The target is a DUF3303 domain-containing protein from Actinomycetes: MRVCLKVQIPVEAGNKAIMEGGMPKQLKSAMDELKPEAVYFFPQDGMRSMMFFFDLKNTASIPTLVEPLFEGLNAKVDITPAMNFDDLMSGMKTLQNHR

The starting binder is a nanobody, numbered sequentially along its chain: QVQLVESGGGPVEAGGSLRLSCAASGRTDDNFAMAWFRQAPGKEREFLSVLWWSSGSTSIADSVKGRFTMSRDPAKITVYLQMNGLKPEDTAVYYCAAVRFDSDGYYSDLLFEPDWGQGTQVTVSS

The predicted pose of the binder on its target:
């Protein structure tokens, strides 16, 4: 299932991670493990923020994915189902068939 | 490679003040940051402050905000940690760290390889 993982890192935790060499390593591991179709980085809500769009194959993988972000970066984490344009069009066809 | 030498640690009475210094050598451009950490016996290393050299901007950890300040000497590659209102809980080895940033804009291996000083002991007696 396509999802958006949004991660926001508080300024102090992010500064610490940069100076310890931790944040880029955790980010690199996420890129390698998730193999996301898209990744975006932006400042938001006064925090270093990022979005990973990827295929979540099993919800049982969520704790392994998010707990290091909570514990290591004190991060705010959101996971949301996402549709690309094809997903939306397919869903609209299914909706028509149900009503 | 940046070599870091901390100084200014030592014994101090509770309520007292100390100023730590960290001198960097091995000359770099101004695209780097320097930071102070501390580690008390049996505890994890604690981040205290960072200074971004190109702008001179600083950030102080909430746990020591109002008591500790970080500054630099622009004529030297030297940063300071001014510690006021010291408490026995501030007893630790204080470390200086430096990280160089890659101009390529990637999160490169240089961000994973900070240079560390050897530390200076601060001991606060009650």
């Amino acid at each position: 299932m396509r999802v958006c993982l949004k991660v926001q890192i508080p300024v102090e935790a992010g500064n610490k991670a940069i100076m310890e060499g931790g944040m880029p390593k955790q980010l690199k591991s996420a890129m390698d493990e998730l193999k996301p179709e898209a990744v975006y980085f932006f400042p938001q809500d006064g925090m270093r923020s990022m979005m990973f769009f990827f295929d979540l194959k099993n919800t049982a993988s969520i704790p392994t994915l998010v707990e290091p972000l909570f514990e290591g970066l004190n991060a705010k984490v959101d996971i949301t189902p996402a549709m690309n344009f094809d997903d939306l069009m397919s869903g609209m066809k299914t909706l028509q068939n149900h009503r | 490679q940046v070599q870091l030498v901390e100084s200014g640690g030592g014994p101090v009475e509770a309520g007292g003040s100390l100023r730590l210094s960290c001198a960097a050598s091995g000359r770099t451009d101004d695209n780097f940051a320097m930071a102070w950490f501390r580690q008390a016996p049996g505890k994890e290393r604690e981040f205290l402050s960072v200074l971004w050299w190109s702008s001179g901007s600083t950030s102080i950890a909430d746990s020591v905000k109002g008591r500790f300040t970080m500054s630099r000497d622009p004529a030297k590659i030297t940063v300071y940690l001014q510690m006021n209102g010291l408490k026995p809980e501030d007893t630790a080895v204080y470390y200086c760290a430096a990280v160089r940033f890659d101009s390529d804009g990637y999160y490169s291996d240089l961000l994973f390889e900070p240079d560390w000083g050897q530390g200076t002991q601060v001991t606060v007696s009650s």

All structures and outcomes here are computed predictions, untested by experiment.

## Mutant 1: A33L

A33L, in CDR1, is predicted to destabilize the complex severely. The alanine lies against target M19, and with leucine the binder cannot be placed reliably. A methyl group probably leaves room for the long methionine side chain, whereas leucine crowds it. The starting design remains the incumbent, the best so far and the parent of the next mutant.

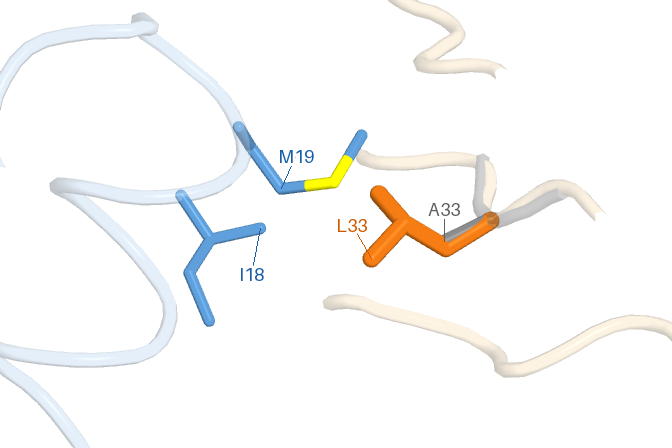
A33L overlaid on the incumbent's pose, with the old side chain gray, the new one orange, and target I18 and M19 blue. Only one of the repeated predictions is pictured each time, with dashes for its possible hydrogen bonds; the text counts only contacts that most of the models share.

## Mutant 2: Y107L

With Y107L in CDR3, predicted binding is essentially unchanged. The tyrosine has no steady partner, while leucine reaches target F41. Although pairing nonpolar side chains makes chemical sense, an added contact need not bring a net gain, and Y107 stays.

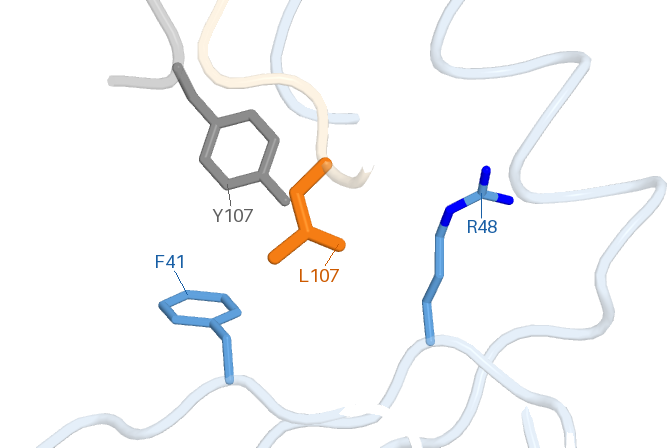
Y107L near target F41 and R48, with the incumbent overlaid on the new pose.

## Mutant 3: W52P, F101L, Y107N, F112Y

Combining W52P in CDR2 with F101L, Y107N and F112Y in CDR3 is expected to reduce affinity sharply. In the incumbent, W52 and F101 both press on target I18, while F112 grazes target G21 and G22. The mutant has no dependable binding mode. Stripping the aromatic cover from I18 is a plausible cause, but no replacement can be singled out.

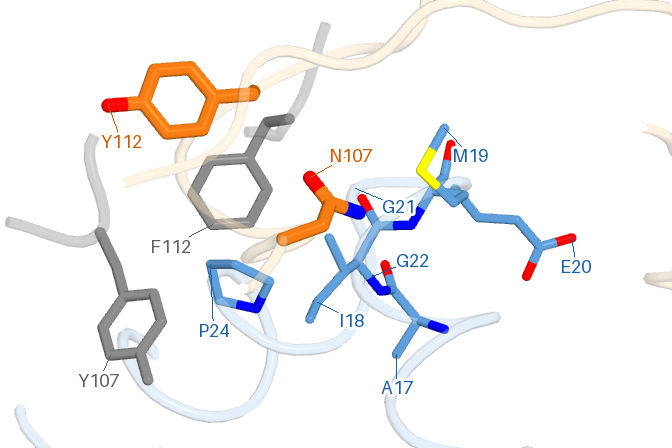
F112Y and Y107N on the incumbent's pose, beside target A17 through G22 and P24.

## Mutant 4: F112L

The CDR3 replacement F112L is expected to hurt. Phenylalanine only brushes the target loop residues G21 and G22, yet leucine leaves the binder's placement uncertain. Such light contact does not explain the loss; the ring may help shape CDR3.

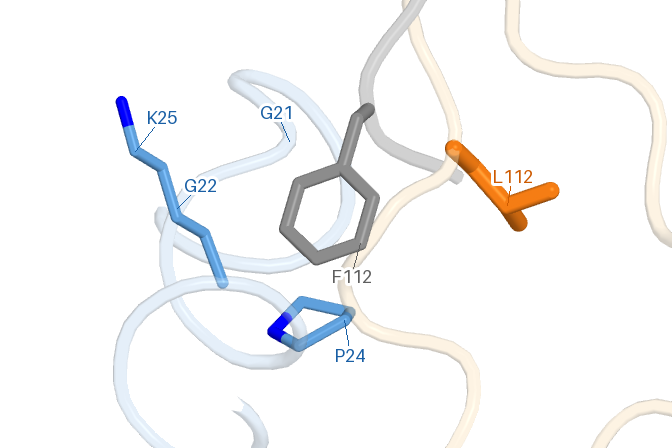
F112L on the incumbent's pose, near target G21, G22, P24 and K25.

## Mutant 5: S59F

S59F, in CDR2, is predicted to stabilize the complex. Serine scarcely reaches target N15, whereas phenylalanine rests against V11 and E12 on the target helix. The ring probably covers both the valine and the nonpolar stem of the glutamate: even a charged residue offers carbon atoms to pack against. Binder W52 also shifts from target I18 to N15. This mutant becomes the incumbent.

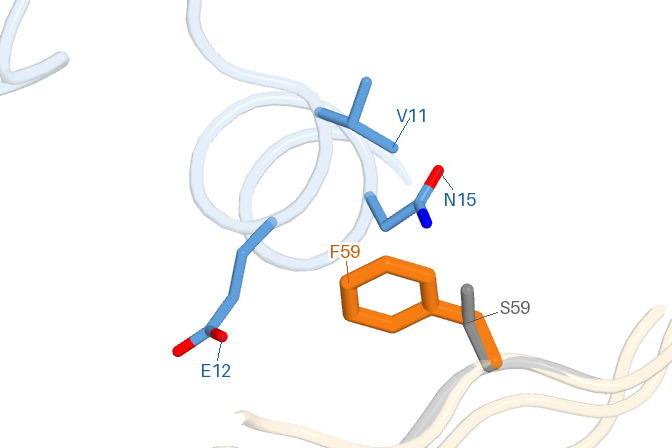
S59F beside target V11, E12 and N15.

## Mutant 6: F59L, L110F, F112Y, P114E

Predicted binding is greatly reduced by F59L in CDR2 together with L110F, F112Y and P114E in CDR3. The original residues meet target V11 and E12 (F59), M23 (L110), G21 (F112, lightly) and E20 (P114), and no trustworthy arrangement emerges without them. A glutamate at 114 could repel target E20, and leucine at 59 offers less surface, but these effects cannot be separated.

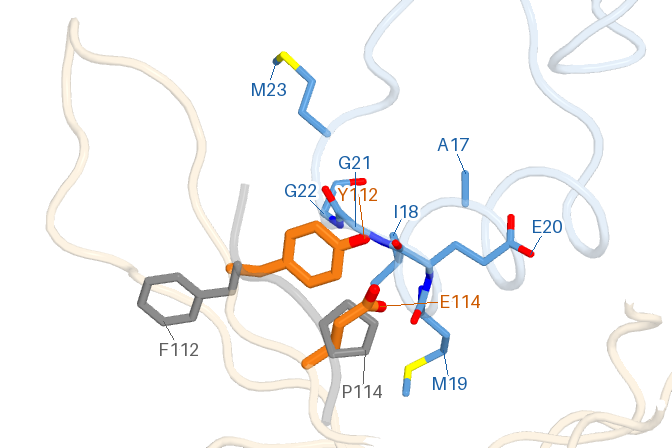
F112Y and P114E on the incumbent's pose, with target A17 through M23.

## Mutant 7: E113Y

E113Y, in CDR3, is predicted to be highly damaging. The glutamate makes no lasting contact with the target and the mutant cannot be positioned with confidence, so contacts offer no explanation. A residue without a target partner is not necessarily free to change.

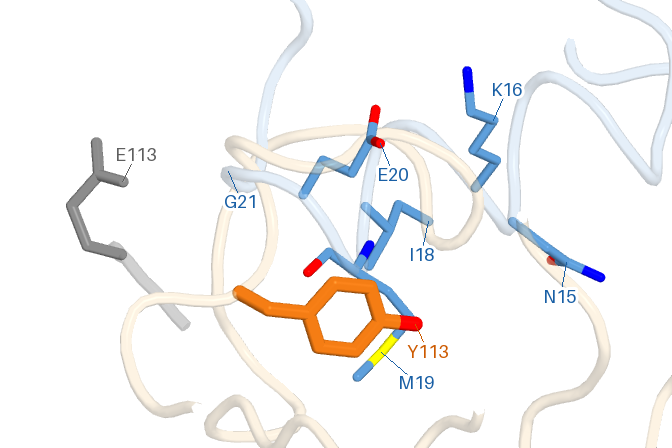
E113Y on the incumbent's pose, near target N15, K16 and I18 through G21.

## Mutant 8: F59E

F59E is expected to reduce affinity drastically. It removes the CDR2 ring from target V11 and E12, and no convincing complex remains. Glutamate is probably doubly unsuited here, covering the valine poorly and bringing negative charge toward E12.

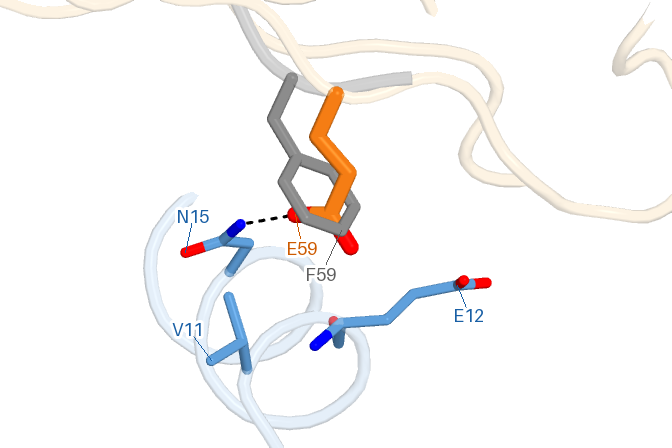
F59E beside target V11, E12 and N15.

## Mutant 9: A33F, A35L, F59W, A97W

Together, A33F, A35L, F59W and A97W are predicted to destabilize the complex greatly. Binder A33 and A35 in CDR1 sit against target M19, and A97 in CDR3 just reaches it. Enlarging all three probably fills the methionine's space, consistent with the mutant's uncertain placement. Whether tryptophan alone could replace F59 against target V11 and E12 remains open.

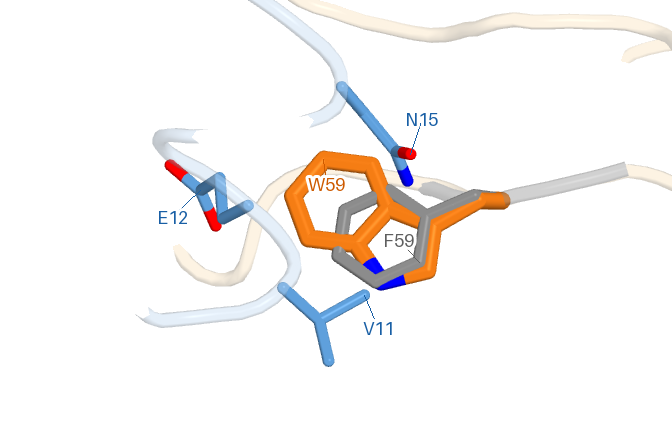
F59W on the incumbent's pose, with target V11, E12 and N15.

## Mutant 10: V99N, F101W, L110G, F112D

The CDR3 replacements V99N, F101W, L110G and F112D are jointly expected to enhance affinity. N99 keeps valine's contact with target M19 and adds a hydrogen bond to the backbone of target I18, something a hydrocarbon side chain cannot do. W101 touches I18 more lightly than phenylalanine does, while binder W52 returns from target N15 to I18. G110 gives up target M23, and D112 loses the faint contact with target G21.

The hydrogen bond is an appealing explanation, but the gain belongs to the set. All four replacements pass into the new incumbent.

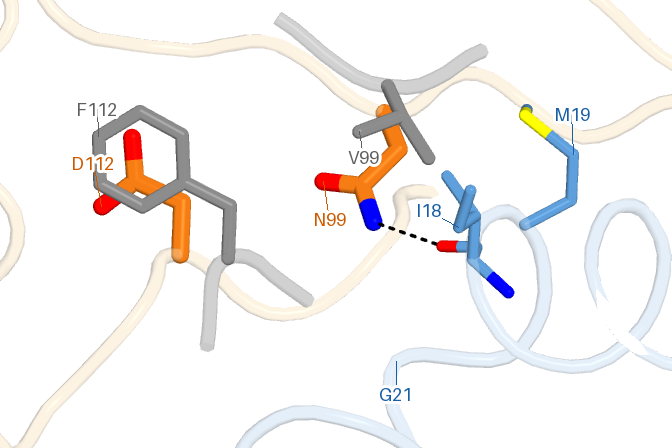
V99N and F112D with target I18, M19 and G21.

## Mutant 11: A33V, A35V, F59V, D109N

A33V, A35V, F59V and D109N in combination are expected to hurt badly. The binder no longer settles into a clear position. Branched valines in CDR1 may crowd target M19, while valine at 59 may be too short to cover target V11 and E12. D109, in CDR3, only skims target K28. Each replacement's share of the loss is unknown.

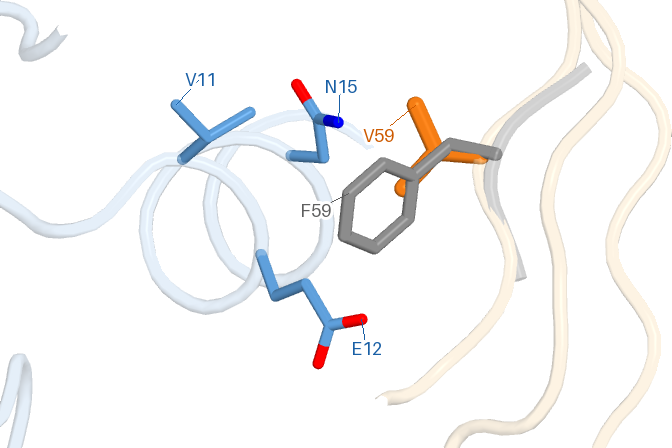
F59V beside target V11, E12 and N15.

## Mutant 12: F59N

Predicted binding is reduced with F59N. Asparagine forms a hydrogen bond to target N15 but forfeits the ring's packing against target V11 and E12. Polar groups must give up water to bond with each other, so the new bond probably repays less than the lost nonpolar cover. F59 stays.

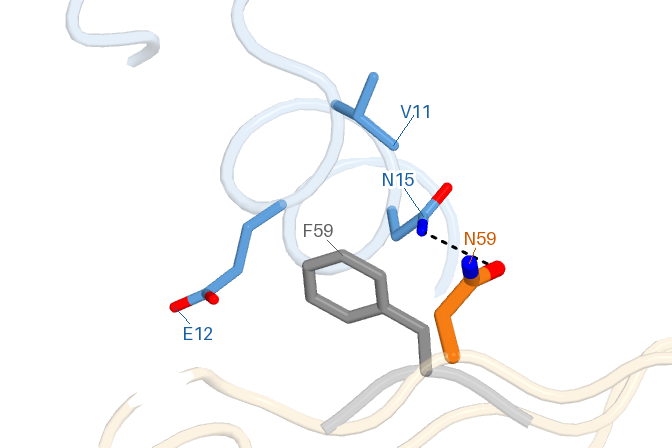
F59N beside target V11, E12 and N15.

## Mutant 13: N99P

N99P, in CDR3, is predicted to be damaging. Proline still lies against target M19, but the hydrogen bond to the target I18 backbone disappears, and a new contact between binder F32 and I18 does not compensate. This supports a role for the bond, though proline may also distort the loop.

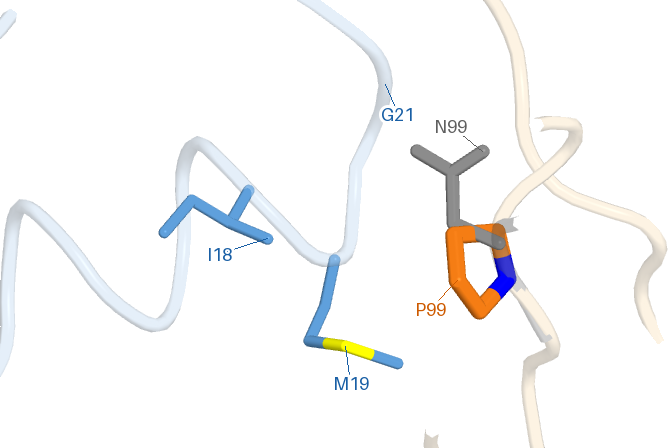
N99P with target I18, M19 and G21.

## Mutant 14: Y107D

Y107D is predicted to be tolerated, with no clear gain or loss. In this incumbent the CDR3 tyrosine leans on target P24, while aspartate finds no steady partner. As with Y107L, a contact changes to little effect, suggesting that this position contributes little. The incumbent is retained.

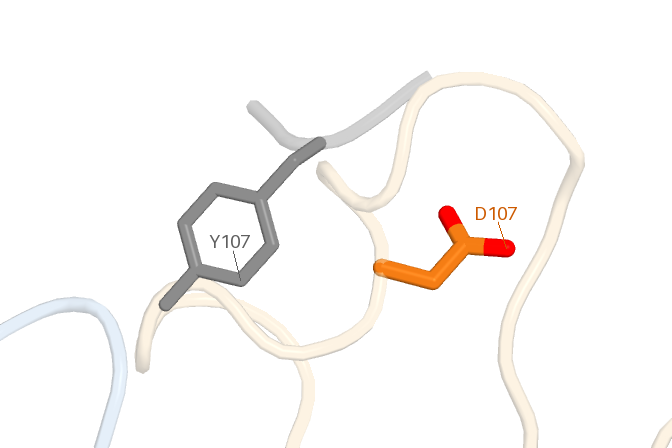
Y107D with the incumbent overlaid on the new pose and no target residue close enough to draw.

## Mutant 15: N99G

N99G is predicted to destabilize the complex severely. Glycine has no side chain to bond with the target I18 backbone or cover target M19, and the mutant's binding mode is unresolved. The loss exceeds that with proline, perhaps because proline preserves the M19 contact whereas glycine removes it and loosens CDR3.

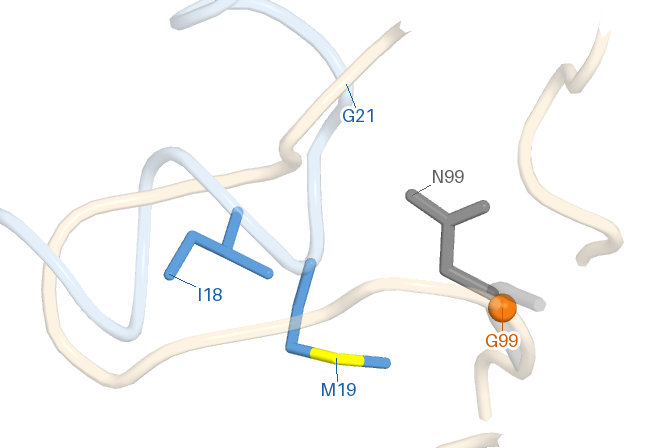
N99G on the incumbent's pose, with target I18, M19 and G21.

## Mutant 16: P114F

With P114F, late in CDR3, predicted binding is sharply reduced. Proline fits against target M19 and E20, and phenylalanine yields no reliable placement. The larger ring may not fit, or the loop may depend on proline's restricted backbone.

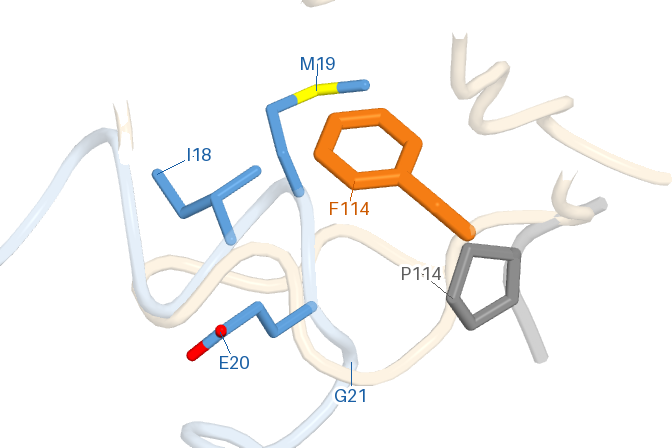
P114F on the incumbent's pose, beside target I18 through G21.

## Mutant 17: Y106R

Y106R, in CDR3, is predicted to be advantageous. Neither tyrosine nor arginine contacts the target steadily. Instead, binder D112 now packs against target G21 and P24 and forms a hydrogen bond to the backbone of target G22. The effect appears indirect, perhaps through a CDR3 shape that presents the aspartate to the target loop. This mutant becomes the incumbent.

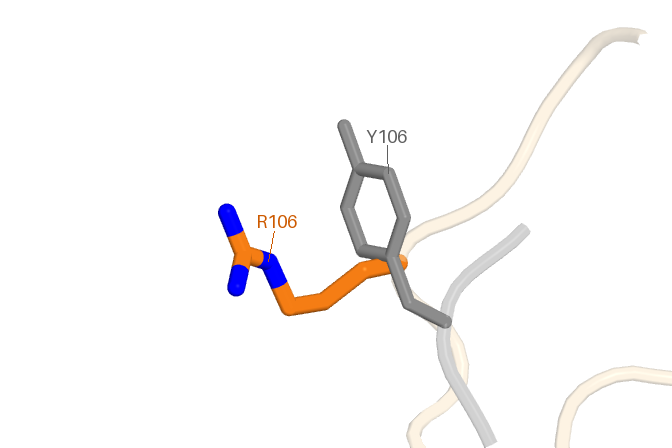
Y106R, with no target residue close enough to draw.

## The resulting design

The best design overall is mutant 17: QVQLVESGGGPVEAGGSLRLSCAASGRTDDNFAMAWFRQAPGKEREFLSVLWWSSGSTFIADSVKGRFTMSRDPAKITVYLQMNGLKPEDTAVYYCAANRWDSDGRYSDGLDEPDWGQGTQVTVSS

It carries S59F, V99N, F101W, Y106R, L110G and F112D. Predicted binding is greatly improved over the start, although confidence in the modelled interface is only moderate.

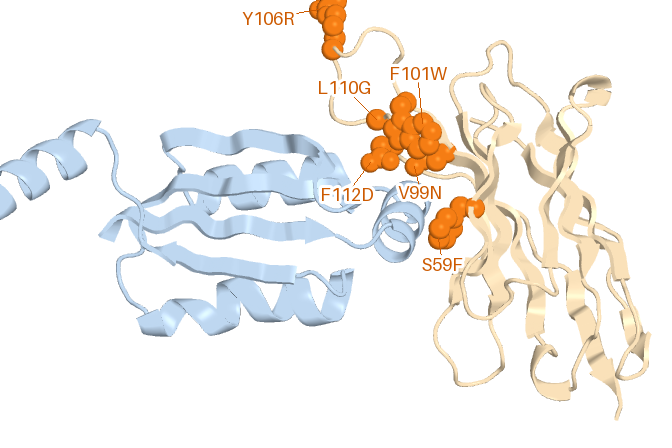
The final complex, with the target pale blue, the binder pale orange and the side chains that differ from the start as orange spheres.

## What this target wants

The predictions favor a binder that makes room for target M19. Binder A33 and A35 surround it along with F37, V50 and N99. Alanine is preferred to leucine at 33; the case for staying small at 35 rests only on combined replacements. At 99, the favored side chain is asparagine, which both packs against M19 and bonds to the target I18 backbone, while the aromatic W52 and W101 cover I18.

Toward the start of that helix, the predictions favor phenylalanine at 59 against target V11 and E12. The binder's framework adds contacts never tested by replacement: F47 lies against target E12, N15 and K16, A61 meets E12, D62 makes a backbone hydrogen bond to E12 despite their like charges, and R45 forms a salt bridge with target E20. Around the target loop, the favored arrangement is proline at 114 against E20 and G21, and aspartate at 112 bonding to the G22 backbone, apparently helped by R106.

Binder position 107 accepts both leucine and aspartate. Elsewhere, the predictions argue against added bulk around target M19, polar or acidic side chains at 59, proline or glycine at 99, leucine at 112, and aromatic replacements at 113 or 114.